Mutational series of a minibinder against the nucleotide-binding protein Avin_13410

The target was the nucleotide-binding protein Avin_13410 from Azotobacter vinelandii. The site lay mainly on two helical stretches and their adjoining loops, where charged side chains surround exposed hydrophobic ones.

Target sequence: MPSFDVVSELDKHEVTNAVDNAIKELDRRYDLRGKGSFEFKDKTLTLTAEADFMLEQMIEILKLALIKRKVDIQCLEYKDSYASGKVVKQEVILREGIDKDLAKKIVALIKDSKLKVQAAIQGEQVRITGKKRDDLQEAIALLRGQELGMPLQFNNFRD

Starting design, a 91-residue minibinder: LEARDRDLTARIDALKAIFAPLMLESQALFKFLEEEEGKGNTGEPRYIAVDARYEAVYDKMLPLRQEIVALGAERKRNRERVYRATGKHLQ

Backbone model:
Amino acid sequence: MPSFDVVSELDKHEVTNAVDNAIKELDRRYDLRGKGSFEFKDKTLTLTAEADFMLEQMIEILKLALIKRKVDIQCLEYKDSYASGKVVKQEVILREGIDKDLAKKIVALIKDSKLKVQAAIQGEQVRITGKKRDDLQEAIALLRGQELGMPLQFNNFRD
Amino acid sequence: LEARDRDLTARIDALKAIFAPLMLESQALFKFLEEEEGKGNTGEPRYIAVDARYEAVYDKMLPLRQEIVALGAERKRNRERVYRATGKHLQ
């Protein structure tokens, strides 16, 4: 039967390029250069600045750099800032995968839609199966129309 | 003390509302400058004009940022005084 997978994946190269561009903008800004930094490790960005408002500005720089590289910023999870000596720090996590709560929400949306497809949770993804490719396309359109708090991609199309 | 927190918060929010469109403009200008630099267009009249606008936007942003940071520090100190007096953490 025709199927595809619903996933939430990041392009590591595009993320790295976006972070590099954010660093470049930070260094060009006269009022921020030398006063803040981004450190990227294991899908976590650690932002360091002299004050909380500067962290907010750095986040806006990061978001636009990610958008430019076509990375959906809904993947971002913002942790609370904290003091560290004379500076403040904030961790921003780039989330991947569909968690249990989101997977259950996707399954419920598909079920309530009355589309002739079935949804099955498979680890950090959801598989959508149906008899007709038109029904699969309608499922994609439905999911794209929802505000689910995470970016979704549709891949691994099978017949 | 709580009335002061509300006053500081209102003042910070008002300044942030003025600051936000300048921040968005600065990022759009930076994007244009970066793209034109990659093409070798740094001598073009439009590049030079956008670069000048980029610096003018920063000149407007700097005093706003300084005031927002100063008010934020004052609000943090006032919230510490509220906590000492009442055990409450204001947000």

All structures and effects described here came from computational prediction, and none was measured. Each design was made from, and compared with, the best one so far, called the working design.

V69L enlarged a valine in binder helix 2 that rested against target A51. The design was predicted to bind more weakly, and it could not be placed reliably on the target. Leucine may have been too large for this spot.

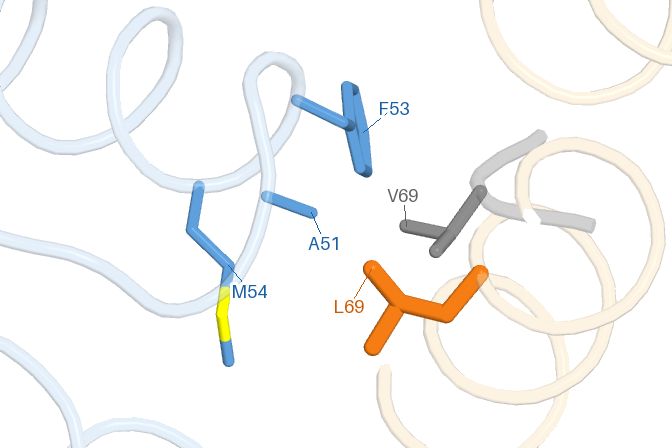
V69L beside target A51, F53 and M54, with the old side chain in gray, the new one in orange and target residues in blue. The close-ups each come from a single predicted structure, whose polar contacts are dashed; the text goes by what most predictions agree on, which may be fewer bonds.

K16I/F30H changed two helix 1 residues: K16 lay against target F53 and formed a salt bridge with target E56, while F30 covered target E25 and R28. Predicted affinity was lower. No dependable complex emerged, and the effects of the two mutations could not be separated.

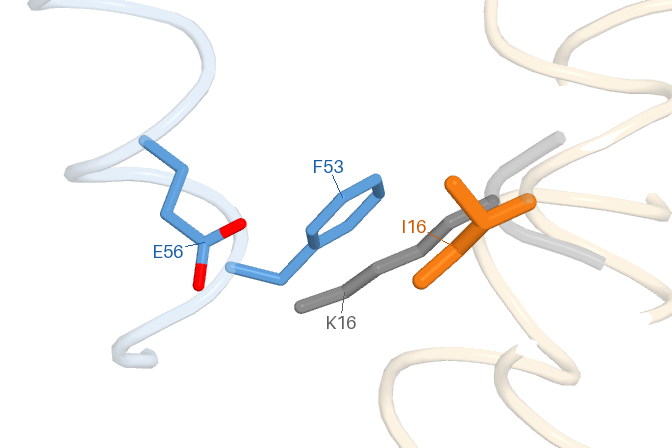
K16I overlaid on the earlier design's pose, with target F53 and E56.

M23Y replaced a helix 1 methionine that touched target R29, Q57 and I61. The mutation was predicted to be harmful and left the binding mode uncertain. A rigid aromatic ring probably fitted less well than an aliphatic chain.

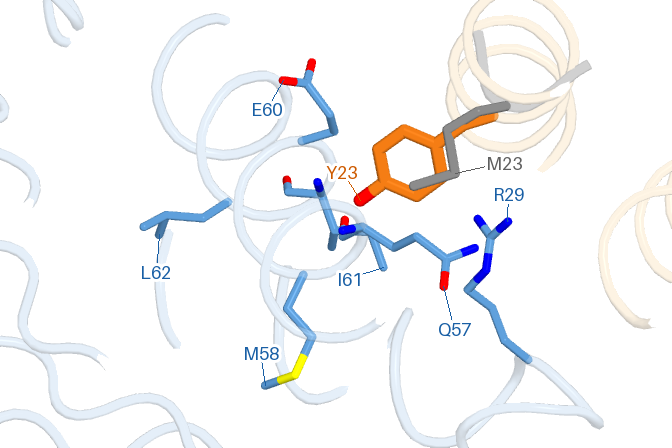
M23Y overlaid on the earlier design's pose, near target R29, Q57, E60 and I61.

Y58Q exchanged a helix 2 tyrosine that leaned on target D31. Predicted affinity was much higher, and this became the working design. Q58 lay against target R29 and Y30 and hydrogen-bonded to the Y30 backbone. Binder F30 gained contact with target K24, and binder L33 and Y47 with target R28, while binder E55 lost its hold on target Y30. The slimmer amide may have let the helices settle closer to the target loop.

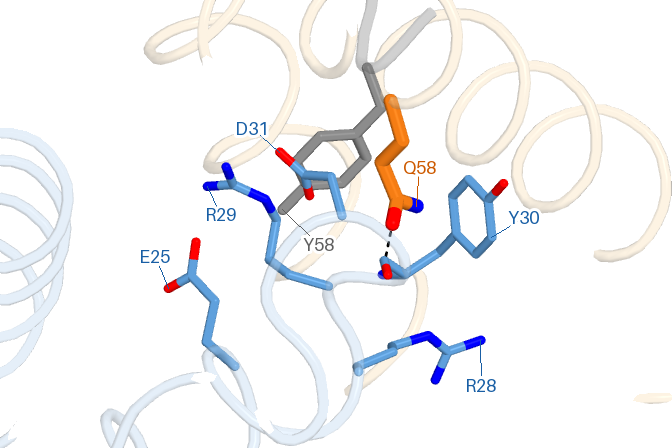
Y58Q with target R28, R29, Y30 and D31.

E35D shortened a helix 1 glutamate that had no consistent partner on the target. It was predicted to be harmless but brought no gain and was not kept. D35 formed a salt bridge with target K68, a pairing perhaps too exposed to water to add much.

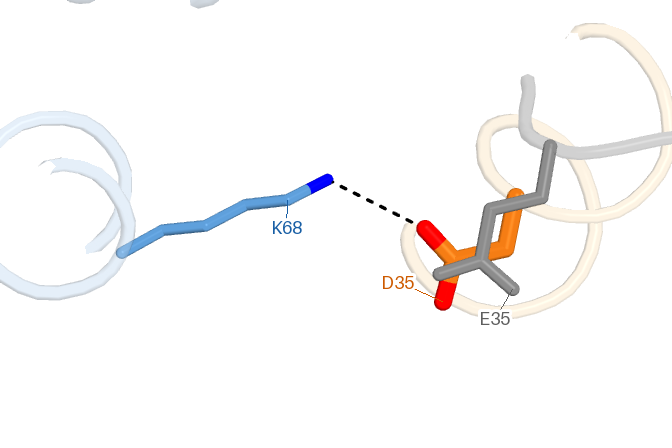
E35D and target K68.

K16Q/Y47F altered the lysine that met target F53 and E56, along with a helix 2 tyrosine hydrogen-bonded to target R28. This design was predicted to bind far more weakly. With no trustworthy pose to inspect, the loss could not be assigned to either mutation or to a particular contact.

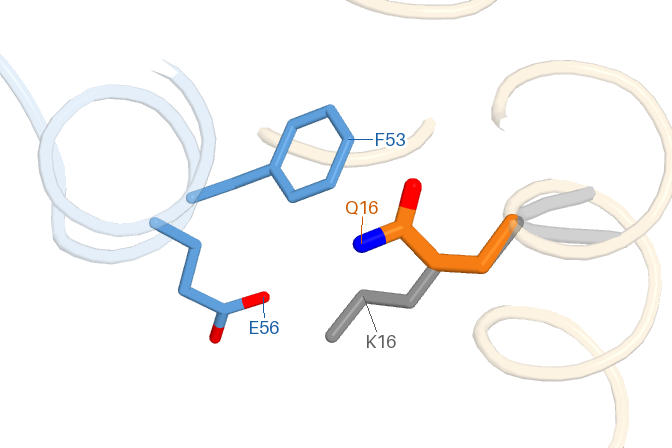
K16Q superimposed on the earlier design's pose, beside target F53 and E56.

F19E/M23I changed neighbors on helix 1, where F19 had contacted target F53 and Q57, and M23 target Q57 and I61. The pair was predicted to be very harmful, and its placement on the target was unresolved. Burying a charge beside an aromatic ring is costly, and a β-branched residue can sit poorly in a helix, so either mutation could have contributed.

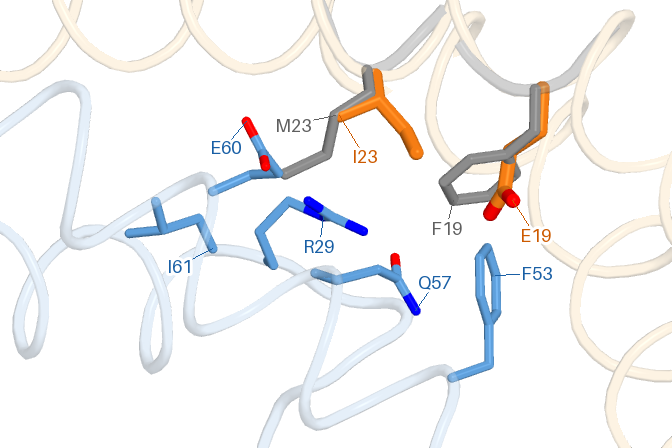
F19E/M23I overlaid on the earlier design's pose, with target R29, F53, Q57, E60 and I61.

S26R replaced a helix 1 serine that only grazed target R29. Predicted affinity was much lower, with no reliable binding mode. The arginine plausibly brought both excess bulk and a repelling charge close to target R29.

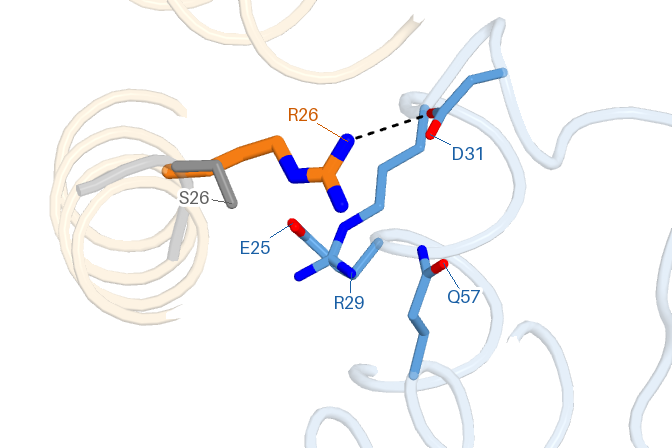
S26R among target E25, R29, D31 and Q57.

K31V removed a helix 1 lysine in marginal contact with target K68. The design was predicted to bind more tightly and became the working design. V31 made equally little contact, so the benefit may have come from removing a positive charge near the target lysine.

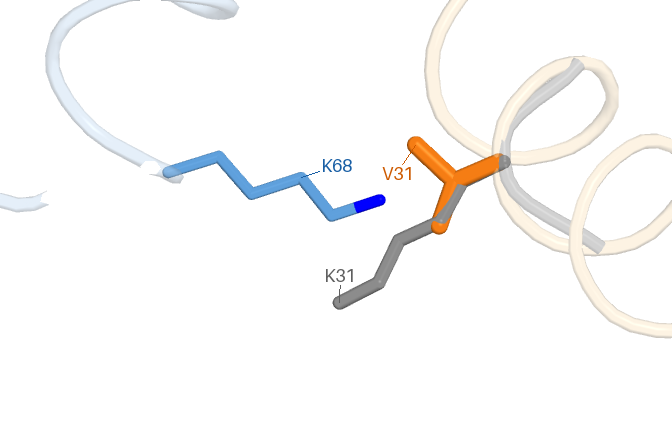
K31V and target K68.

M61K replaced a helix 2 methionine lying against target R29. The mutation was predicted to be strongly harmful. K61 put its charge close to that arginine and, although some contacts formed elsewhere, binder Q58 lost its bond to the target Y30 backbone and binder L62 left target D31. Repulsion probably disturbed the fit along this loop.

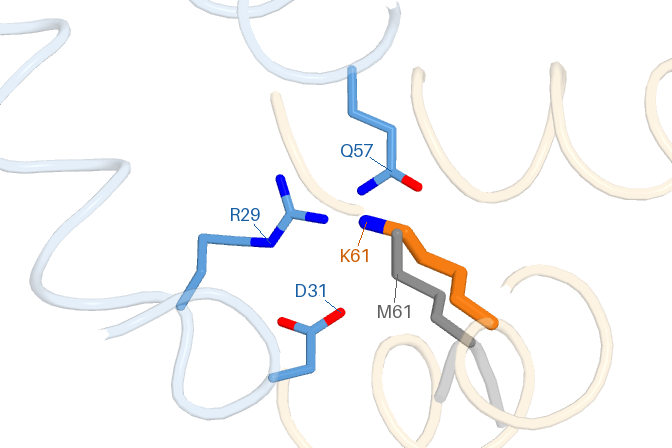
M61K with target R29, D31 and Q57.

Q27H changed a helix 1 glutamine that touched target L64. It was predicted to be helpful and was carried forward. H27 kept that contact while also resting on target E25 and hydrogen-bonding to it, which suggested that the ring suited this boundary between polar and nonpolar surface. At target R28, a hydrogen bond from binder Y47 gave way to one from binder Y54 to the backbone.

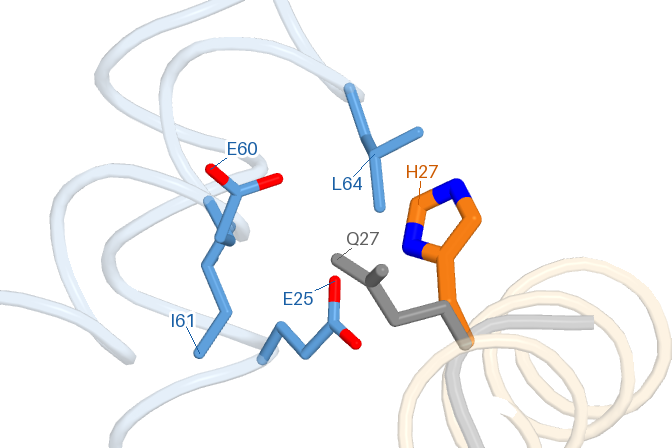
Q27H with target E25, E60, I61 and L64.

E34D shortened a helix 1 glutamate that formed a salt bridge with target R28. Predicted affinity was essentially unchanged, and the working design stood. D34 paired with target K24 instead, apparently trading one salt bridge for another of similar value.

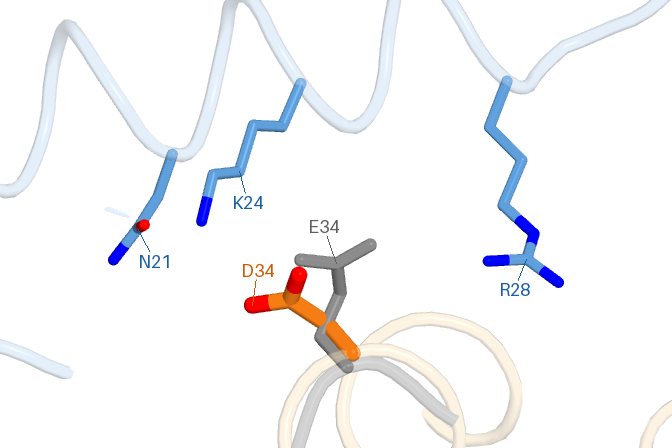
E34D near target N21, K24 and R28.

K16N changed only the lysine that contacted target F53 and E56. It was predicted to be harmless, though it was not retained. N16 lost the salt bridge and scarcely reached target F53, implying that these contacts were dispensable and that their loss alone did not explain the earlier double mutants at this position.

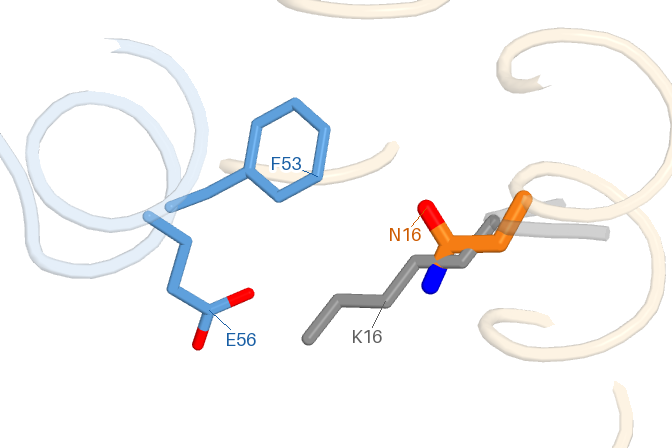
K16N with target F53 and E56.

M61L replaced the helix 2 methionine, which by now only brushed target R29. The design was predicted to bind about as tightly as before and was set aside. L61 sat against target R29, and binder R65 gained contact with target M54. Tolerance of leucine supported charge as the likely problem with lysine here.

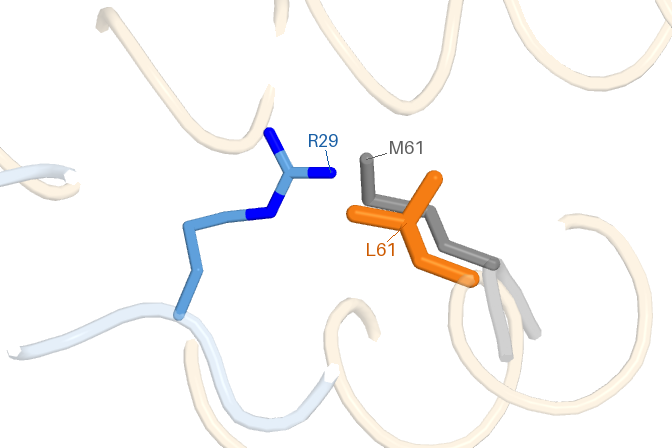
M61L and target R29.

M23L exchanged the helix 1 methionine, now in contact with target E60, I61 and L64. Predicted affinity stayed about level, so methionine remained. L23 kept only the contact with target E60, while hydrogen bonds rearranged around target R28 and Y30. Leucine seemed an adequate aliphatic substitute where tyrosine had not been.

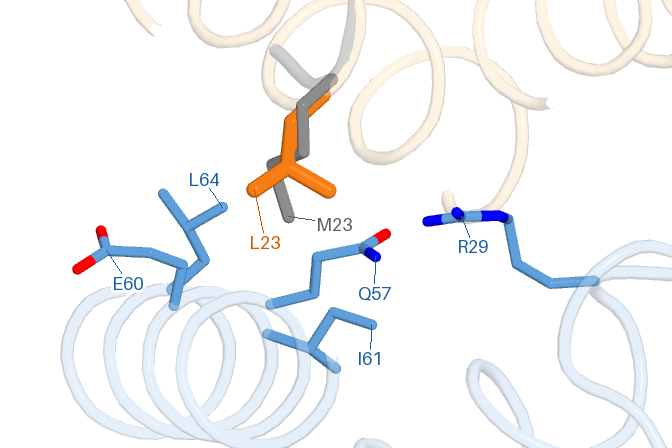
M23L among target R29, Q57, E60, I61 and L64.

V31S replaced the helix 1 valine at the fringe of target K68. The mutation was predicted to be neutral and was not adopted. S31 hardly touched that lysine either, and binder E35 lost its salt bridge to it. This fitted the idea that the absence of positive charge at binder position 31 mattered more than hydrophobicity.

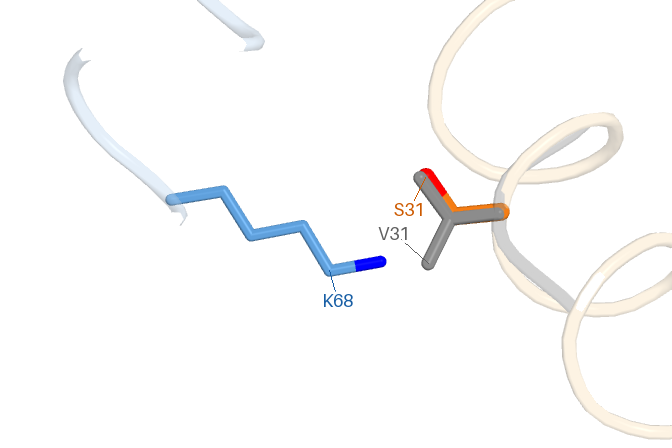
V31S and target K68.

E34R/R65T changed the helix 1 glutamate paired with target R28 and a helix 2 arginine. That arginine had touched target F53, formed a salt bridge and a backbone hydrogen bond with target D31, and lain near the like charge of target K35. Predicted affinity was higher, and both mutations were kept. R34 hydrogen-bonded to target N21 and lay against target K24 despite their shared charge. T65 hydrogen-bonded to target D31 and still touched target F53, while binder V31 closed onto target K68. The new bond to N21 or relief of repulsion near K35 of the target may have helped, but neither mutation was tested alone.

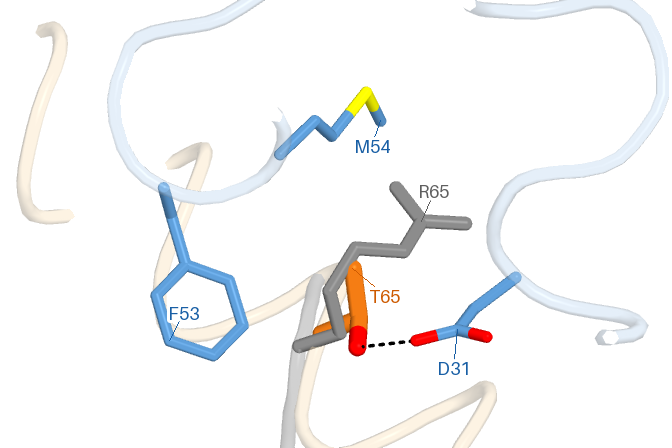
R65T with target D31, F53 and M54.

The best design overall carried Q27H/K31V/E34R/Y58Q/R65T. It had a confidently modelled interface and was predicted to bind far more tightly than the starting design.

Final sequence: LEARDRDLTARIDALKAIFAPLMLESHALFVFLREEEGKGNTGEPRYIAVDARYEAVQDKMLPLTQEIVALGAERKRNRERVYRATGKHLQ

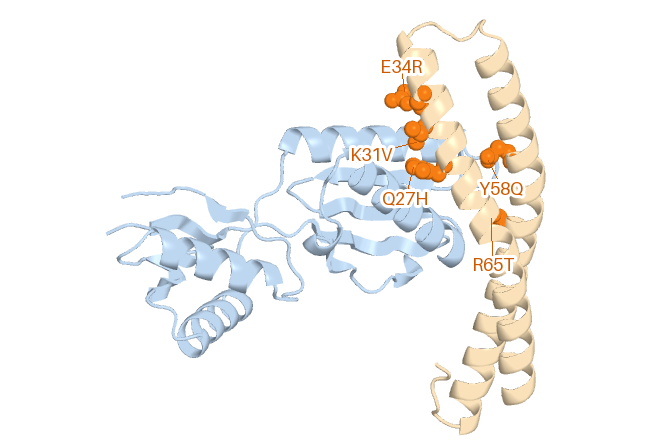
The final complex, with the target in pale blue, the binder in pale orange and side chains that differ from the start as orange spheres.

Overall, the predictions favored a binder that combined nonpolar coverage with compact hydrogen-bonding side chains. Binder F19, I68 and V69 surrounded target F53, methionine or leucine at binder position 23 faced the helix bearing target E60, and binder F30 spanned target K24, E25 and R28. Glutamine at binder position 58, bonded to the target Y30 backbone, gave the largest predicted gain, and histidine at 27 was favored beside target E25 and L64. Binder positions 31 and 61 suited uncharged residues, while R34 and T65 were supported only as a pair. Acidic binder residues E37 and D51 complemented target R28, although adding or exchanging peripheral salt bridges changed little. The predictions disfavored positive charge near target R29 (binder positions 26 and 61) or target K68 (binder position 31), as well as tyrosine at binder position 23 and leucine at 69.